Scientist: The target is a DUF306 domain-containing protein from Hymenobacter, possibly just one domain: MALLGSCKKEESSSSIQRTRWMLVQVEDFPVTLSSYSPTFSSYIQFNTDSKTEGLAPCNSFGGTYVLGTGTQLRITQQASTRTTCAAQNIEDRYLNALPRTTRYEISGRELRLFDAATPTPILVFSAAD

Our starting antibody Fv is: VH: EVQLVESGGGLVQPGGSLRLSCAASGFTVSSSSMHWVRQAPGKGLEWVAVIYLALDITAYADSVKGRFTISADTSKNTAYLQMNSLRAEDTAVYYCARIGIYSRSLNHYWGQGTLVTVSS VL: DIQMTQSPSSLSASVGDRVTITCRASQDIRFYLAWYQQKPGKAPKLLIYSGSSLQSGVPSRFSGSGSGTDFTLTISSLQPEDFATYYCQQLGSGPFTFGQGTKVEIK

Predicted structure:
């Protein structure tokens, strides 16, 4: 008979830090479409020095973040370069969602960010590599 | 309380035009992923088009590109499908749908469909 | 475009049978897959979203599994009201294509 202490935790969780999180969804819409350009290489990364770095469709950005208890997350003081491009509406929604974030979930290679108001994610990312 | 009411179907000759409407209630069309899906008689489902107005996204199936235009009117909370240069193979029941990916179950709705017949 | 291939295209089964329908995507779609049931003259009804999440009001005998390219819809004990046509739809990349359908018929 297996002992109670022999139940293993799942090994599939990824840390939110250090991983390059590639943007795959803004609000409830996937941002990769075969008939829609531009091509995305947008991402966010949470560095161990409490800094964010990232790429949006038109601009690079960075700032700070704070991890709270459990899955609490605040993304703060984001600043970006100021180029416009064809995907400006997607960039604006992506960058505006970052400071609204209050918590996260990781499931496998997928990072989901949530605001305080809804049970569905406002941004979804997939781990690079 | 969520309703999608389609209208504008009918009989049209090849080369003609028709505009379908999808009036929505219980949610805001402009911040929703609104789709048109069609089904030819006795055939399977074929995705036609999507609009997500808040993100300035539209996309079309290859079979309708250049002929069909999806749009939305925020003041009327209504999505539209303008169909031009209609062909016999466009004959189908046309459904409008709100299709969410990670949405709660209440964010996934289909209308009852409207029949478009393209015939001489 | 991502092609969705369902198997089988039709099947015959008896009430109480376990039914398995598969859907294969031509490219990785992660979890972005929905399963629908359609009866003649009716709009499609959502059964499963995000690959494995059961839609509210759908009986628990329906389940979905898989990720990436290979997905399965299972009906654990077929009921008389389950004789219908079933479709998968990928929602990972537009065009948001459907499988060709699987007709489930009474044996």
């Amino acid at each position: 008979m297996a002992l109670l202490g022999s139940c293993k935790k799942e090994e599939s969780s990824s840390s939110i830090q250090r991983t390059r999180w590639m943007l795959v969804q803004v609000e409830d819409f996937p941002v990769t479409l075969s008939s829609y350009s531009p091509t995305f290489s947008s991402y966010i990364q949470f560095n161990t020095d409490s800094k964010t770095e990232g790429l949006a469709p038109c601009n690079s950005f960075g700032g700070t973040y704070v991890l709270g208890t459990g899955t609490q997350l605040r993304i703060t003081q984001q600043a970006s370069t100021r180029t416009t491009c064809a995907a400006q509406n997607i960039e604006d929604r992506y960058l505006n969602a970052l400071p609204r974030t209050t918590r996260y979930e990781i499931s496998g290679r997928e990072l989901r960010l949530f605001d305080a108001a809804t049970p569905t994610p406002i941004l979804v990312f997939s781990a690079a590599d | 309380e969520v309703q999608l009411v389609e209208s504008g179907g009918g009989l049209v000759q090849p080369g003609g035009s028709l505009r379908l409407s999808c009036a929505a209630s219980g949610f805001t069309v402009s911040s929703s992923s609104m789709h048109w899906v069609r089904q030819a008689p006795g055939k399977g489902l074929e995705w036609v088009a999507v609009i997500y107005l808040a993100l300035d996204i539209t996309a079309y199936a290859d079979s309708v590109k250049g002929r069909f235009t999806i749009s939305a009117d925020t003041s009327k909370n209504t999505a539209y499908l303008q169909m031009n240069s209609l062909r016999a193979e466009d004959t189908a029941v046309y459904y409008c749908a709100r299709i969410g990916i990670y949405s709660r179950s209440l964010n996934h709705y289909w209308g009852q469909g409207t029949l478009v017949t393209v015939s001489s | 475009d991502i092609q969705m291939t369902q198997s089988p295209s039709s099947l015959s089964a008896s009430v109480g049978d376990r039914v398995t329908i598969t859907c294969r995507a031509s490219q990785d779609i992660r979890f972005y897959l929905a399963w629908y049931q359609q009866k003649p003259g009716k709009a499609p009804k959502l059964l499963i979203y995000s690959g494995s999440s059961l839609q509210s009001g759908v009986p628990s005998r329906f389940s979905g599994s898989g990720s990436g390219t290979d997905f399965t819809l299972t009906i654990s004990s077929l009921q008389p009201e389950d004789f219908a046509t079933y479709y998968c739809q990928q929602l990972g990349s537009g065009p948001f294509t459907f499988g060709q359908g699987t007709k489930v018929e009474i044996k």

Where is the site?

Colleague: It spans the strand and loop from Val24 to Ser37, helical residues around Ile90, and a patch including Glu110 and Pro121. Numbering is sequential along each chain, with H: marking heavy, L: light, and no prefix the target. All structures and binding effects here are computed, not measured.

Scientist: One candidate combines H:A54S and L:G92L. H:Ala54 grazes Asn89 and Arg93, while L:Gly92's backbone hydrogen-bonds to Thr32. Is predicted affinity enhanced over the start?

Colleague: Yes, enhanced, so this becomes the template for further mutations. H:Ser54 gains a backbone hydrogen bond to Asn89, and L:Leu92 keeps the Thr32 bond. The new bond may help, but neither mutation is isolated.

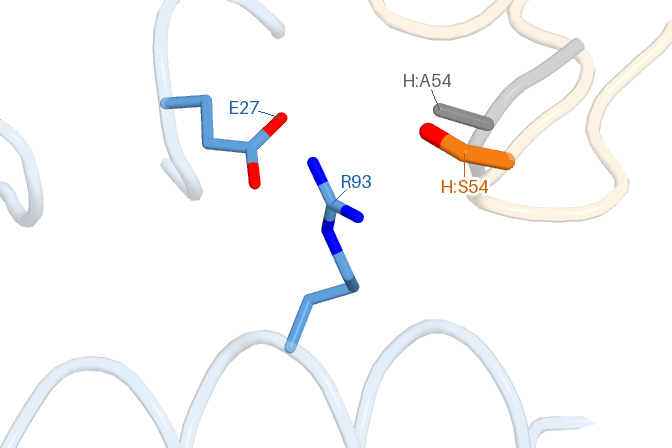
H:A54S near Glu27 and Arg93, with the old side chain gray, the new orange and target residues blue. Only one of the repeated predictions is pictured each time, with dashes for its possible hydrogen bonds; a bond that most other predictions lack is treated as absent in the text.

Scientist: Do L:Y32H and L:L91I give better predicted affinity? Both original residues brush Pro30, and L:Tyr32 also skims Val24, Gln25 and Glu110.

Colleague: No, far poorer. No reliable binding arrangement emerges. These residues may shape the surface facing Pro30.

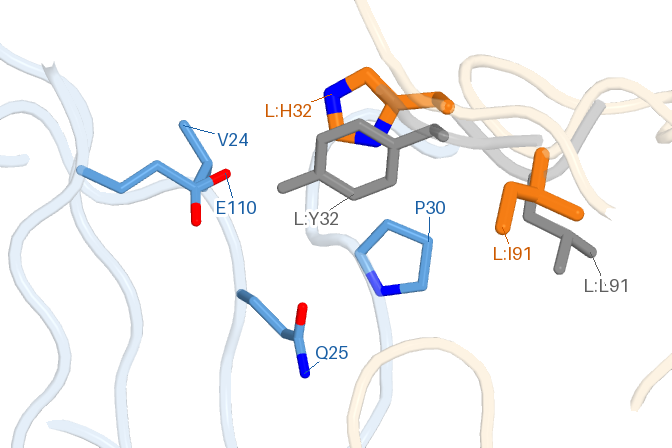
L:Y32H and L:L91I overlaid on the template's pose, near Val24, Gln25, Pro30 and Glu110.

Scientist: H:Ile101 packs against Gln25 and Pro30, and H:Asn107 grazes Asp28. Up, down or flat after H:I101T and H:N107L?

Colleague: Predicted binding is sharply down. Both replacements make only glancing contact, and H:Ile57 loses Tyr36. Smaller, polar threonine probably covers Pro30 poorly, though the leucine may contribute.

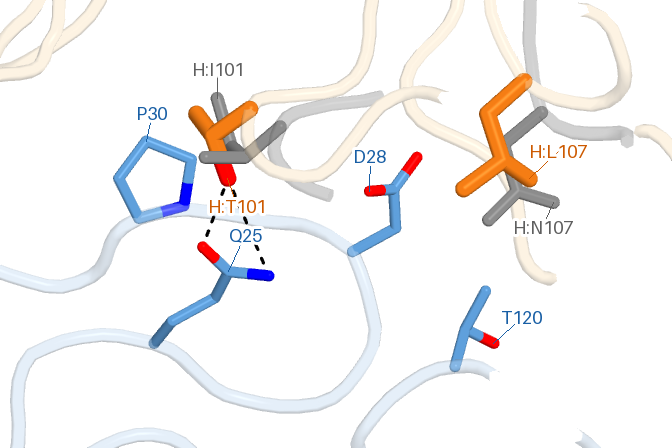
H:I101T and H:N107L near Gln25, Asp28, Pro30 and Thr120.

Scientist: H:Ser105 has no steady target contact. Does H:S105R enhance predicted affinity?

Colleague: No, it is diminished. Arginine finds no lasting partner either, so contacts don't explain the loss.

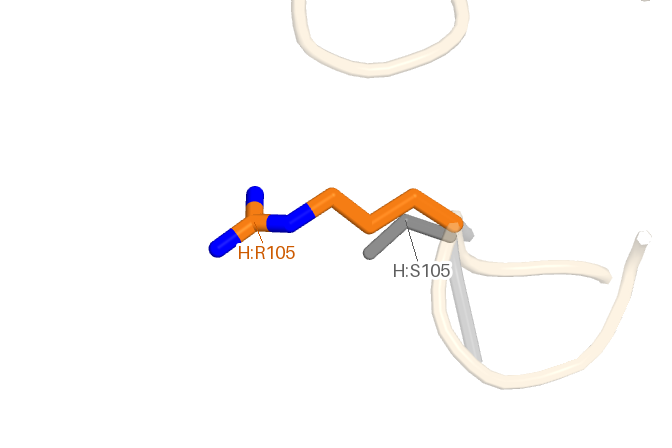
H:S105R, with no target residue close enough to draw.

Scientist: H:Leu55 and H:Ile57 both rest against Phe29 and Ile90. The leucine also meets Arg93, the isoleucine Leu33 and Tyr36. Do H:L55F and H:I57V give better modelled affinity?

Colleague: No, about equal, so the template stands. Phenylalanine adds Val26, but valine retains only Phe29, and the hydrogen bonds from H:Tyr52 to Glu27 and H:Ser54 to Asn89 disappear. Gains and losses may cancel.

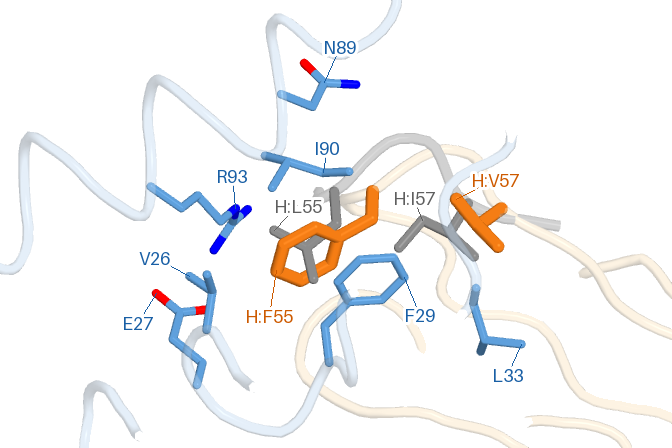
H:L55F and H:I57V near Val26, Phe29, Leu33, Ile90 and Arg93.

Scientist: H:Ser33 sits against Phe29, and L:Leu92's backbone bonds to Thr32. Which way does binding go with H:S33K and L:L92Q?

Colleague: Far down in the prediction, with no dependable placement. A long, charged lysine could crowd Phe29, but glutamine's share is unknown.

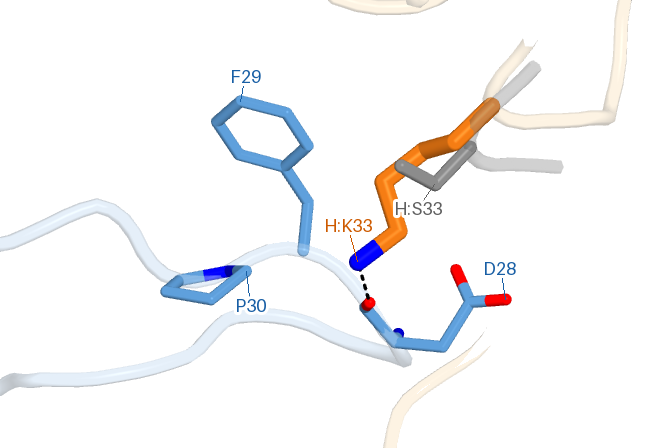
H:S33K near Asp28, Phe29 and Pro30.

Scientist: Does L:L91H alone enhance expected affinity? The leucine only brushes Pro30.

Colleague: No, it is greatly diminished, and the complex becomes uncertain. So little contact can't explain that. Perhaps leucine supports the antibody's own loops.

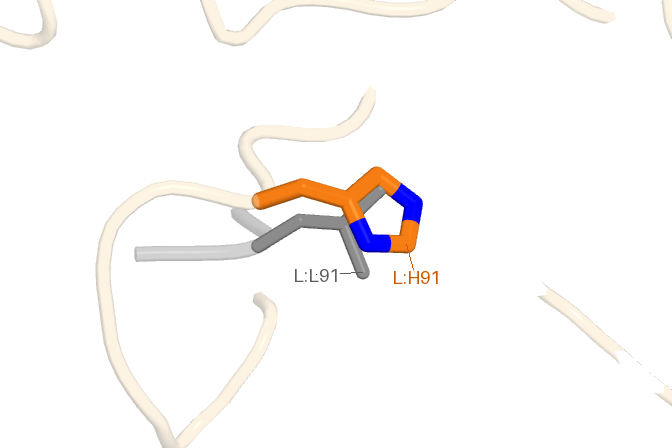
L:L91H, with no target residue within drawing range.

Scientist: Does H:L55Y, replacing the leucine against Phe29, Ile90 and Arg93, give better predicted affinity?

Colleague: No, about equal, and we keep leucine. Tyrosine preserves that packing and hydrogen-bonds to Glu27 and Val26's backbone. Its own backbone bonds to Asn89. But H:Tyr52 and H:Ser54 lose their bonds to Glu27 and Asn89, suggesting an exchange with little net gain.

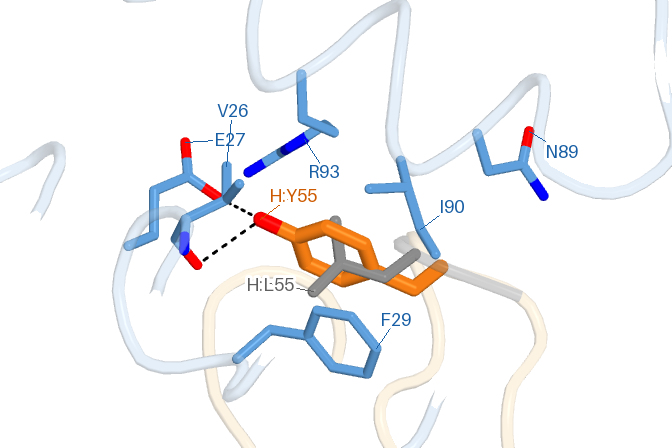
H:L55Y near Val26, Glu27, Phe29, Asn89, Ile90 and Arg93.

Scientist: H:Arg104 lacks a steady target partner. Up, down or flat after H:R104N?

Colleague: Predicted binding is up, making this the template. Asparagine merely grazes Thr120, which explains little. Given H:S105R, this loop may do better with less positive charge or bulk.

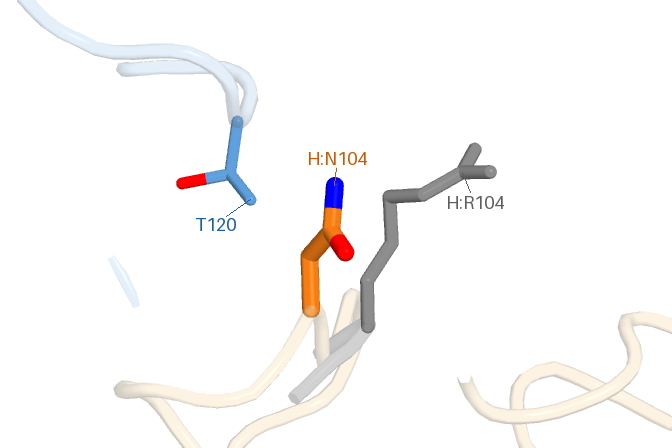
H:R104N near Thr120.

Scientist: H:Ala59 has no lasting contact, and L:Phe31 lies against Glu110. Do H:A59G and L:F31Y enhance computed affinity?

Colleague: Yes, enhanced, and both join the template. Tyrosine keeps the packing and adds a hydrogen bond to Glu110, a natural partner for its hydroxyl. Glycine may make room for Tyr36, which now packs against H:Trp47 and H:Val50 and bonds to H:Tyr60's backbone. Either mutation could be responsible.

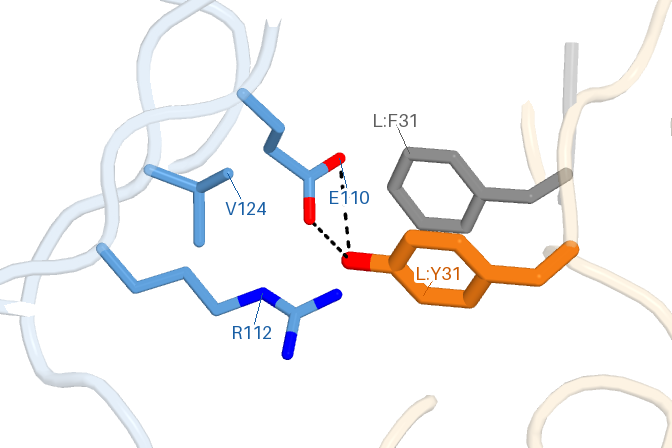
L:F31Y near Glu110, Arg112 and Val124.

Scientist: H:Tyr52 hydrogen-bonds to Glu27 and leans on Phe29, while L:Arg30 forms a salt bridge with Glu110. Do H:Y52W and L:R30K give better predicted affinity?

Colleague: No, much poorer, without a trustworthy pose. Tryptophan is bulkier and lacks the hydroxyl, while lysine keeps the charge but changes its geometry. Either might disrupt the fit.

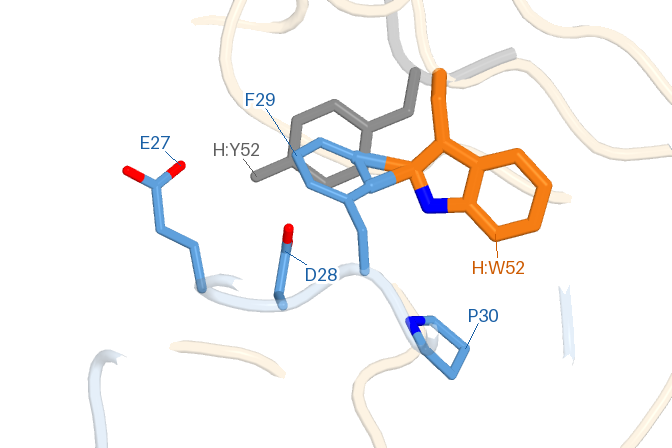
H:Y52W near Glu27, Asp28, Phe29 and Pro30.

Scientist: H:Tyr102 covers Thr120 and Pro121, its backbone bonding to Asp28. L:Phe96 contacts Phe29, Pro30 and Tyr36. Where does binding go with H:Y102W and L:F96I?

Colleague: Steeply down in the model. The antibody shifts, tryptophan meeting Gln25 and Val124 and isoleucine meeting Leu33. H:Trp47 and H:Val50 lose Tyr36, so disruption of the aromatic cluster is a plausible cause.

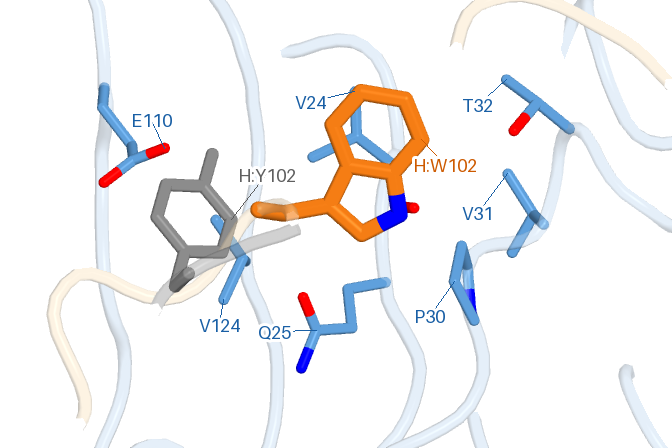
H:Y102W near Gln25, Pro30 and Val124, with the template overlaid on the candidate's pose.

Scientist: Do H:I57L and H:Y102R enhance predicted affinity? They replace the isoleucine against Phe29 and Ile90 and the tyrosine over Thr120 and Pro121.

Colleague: No, it is severely diminished, with no convincing docking. Arginine could be repelled by Arg112, but uncharged tryptophan also accompanies a loss here, so shape may matter. Leucine's different branching could also hurt.

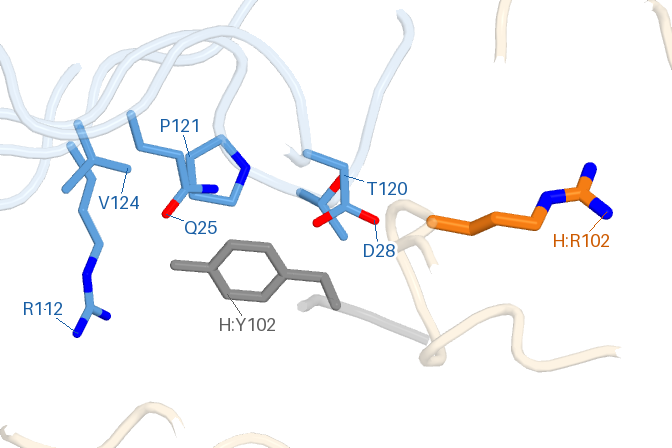
H:Y102R overlaid on the template's pose, near Asp28, Arg112, Thr120 and Pro121.

Scientist: H:Leu53 skims Asn89, and L:Ser93 hydrogen-bonds to Ser35's backbone. Do H:L53M and L:S93D give better expected affinity?

Colleague: No, far poorer, and the placement is unresolved. Aspartate may suit that backbone badly, since it cannot donate serine's hydrogen bond, but methionine isn't cleared.

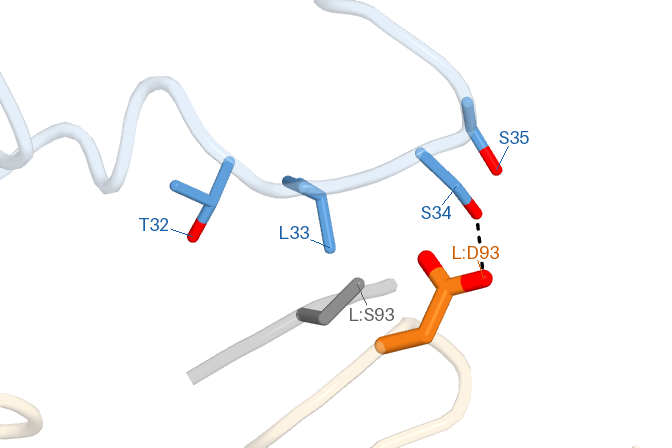
L:S93D near Thr32, Leu33, Ser34 and Ser35.

Scientist: L:Gly94 lightly touches Ser34, Ser35 and Tyr36, and H:Leu53 grazes Asn89. Up, down or flat after H:L53K and L:G94W?

Colleague: Predicted binding is far down. Lysine still grazes Asn89 and tryptophan reaches Phe29, but Tyr36 loses H:Trp47, H:Val50 and H:Tyr60. The large ring may displace it, although both candidates altering H:Leu53 suffer.

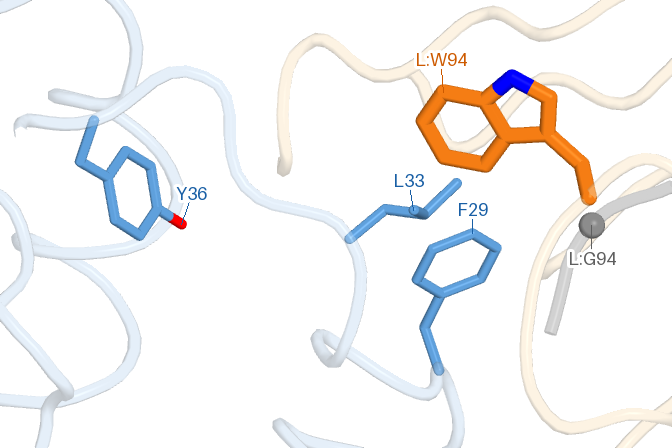
L:G94W near Phe29, Leu33 and Tyr36.

Scientist: Which design is best overall?

Colleague: The template carrying H:A54S, H:A59G, H:R104N, L:F31Y and L:G92L. It is predicted to bind far better than the start, with a confidently modelled interface: VH: EVQLVESGGGLVQPGGSLRLSCAASGFTVSSSSMHWVRQAPGKGLEWVAVIYLSLDITGYADSVKGRFTISADTSKNTAYLQMNSLRAEDTAVYYCARIGIYSNSLNHYWGQGTLVTVSS VL: DIQMTQSPSSLSASVGDRVTITCRASQDIRYYLAWYQQKPGKAPKLLIYSGSSLQSGVPSRFSGSGSGTDFTLTISSLQPEDFATYYCQQLLSGPFTFGQGTKVEIK

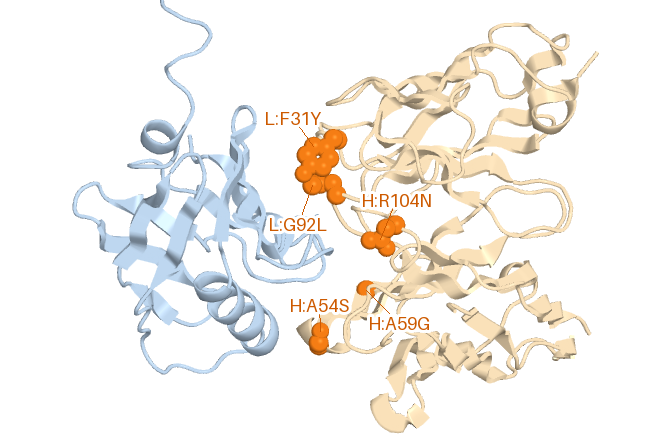
The final complex, with the target pale blue, the antibody pale orange and mutated side chains as orange spheres.

Scientist: So what does this target want?

Colleague: The predictions favor hydrophobic and aromatic cover for Phe29, Pro30 and Ile90, supplied by H:Tyr52, H:Leu55, H:Ile57, H:Ile101 and L:Phe96. Position H:55 also accepts aromatics, without gain. Tyr36 nestles against H:Trp47 and H:Val50, apparently helped by glycines at H:59 and L:94, while H:Tyr102 covers Pro121.

Around that core, they favor polar partners: L:Arg30 and L:Tyr31 for Glu110, L:Tyr32 for Gln25, H:Tyr52 for Glu27, L:Ser93 for Ser35, and H:Ser54's backbone for Asn89. They disfavor arginine at H:104 or H:105, histidine at L:91 and, less certainly because those mutations come paired, extra bulk or charge crowding the Phe29 to Tyr36 loop.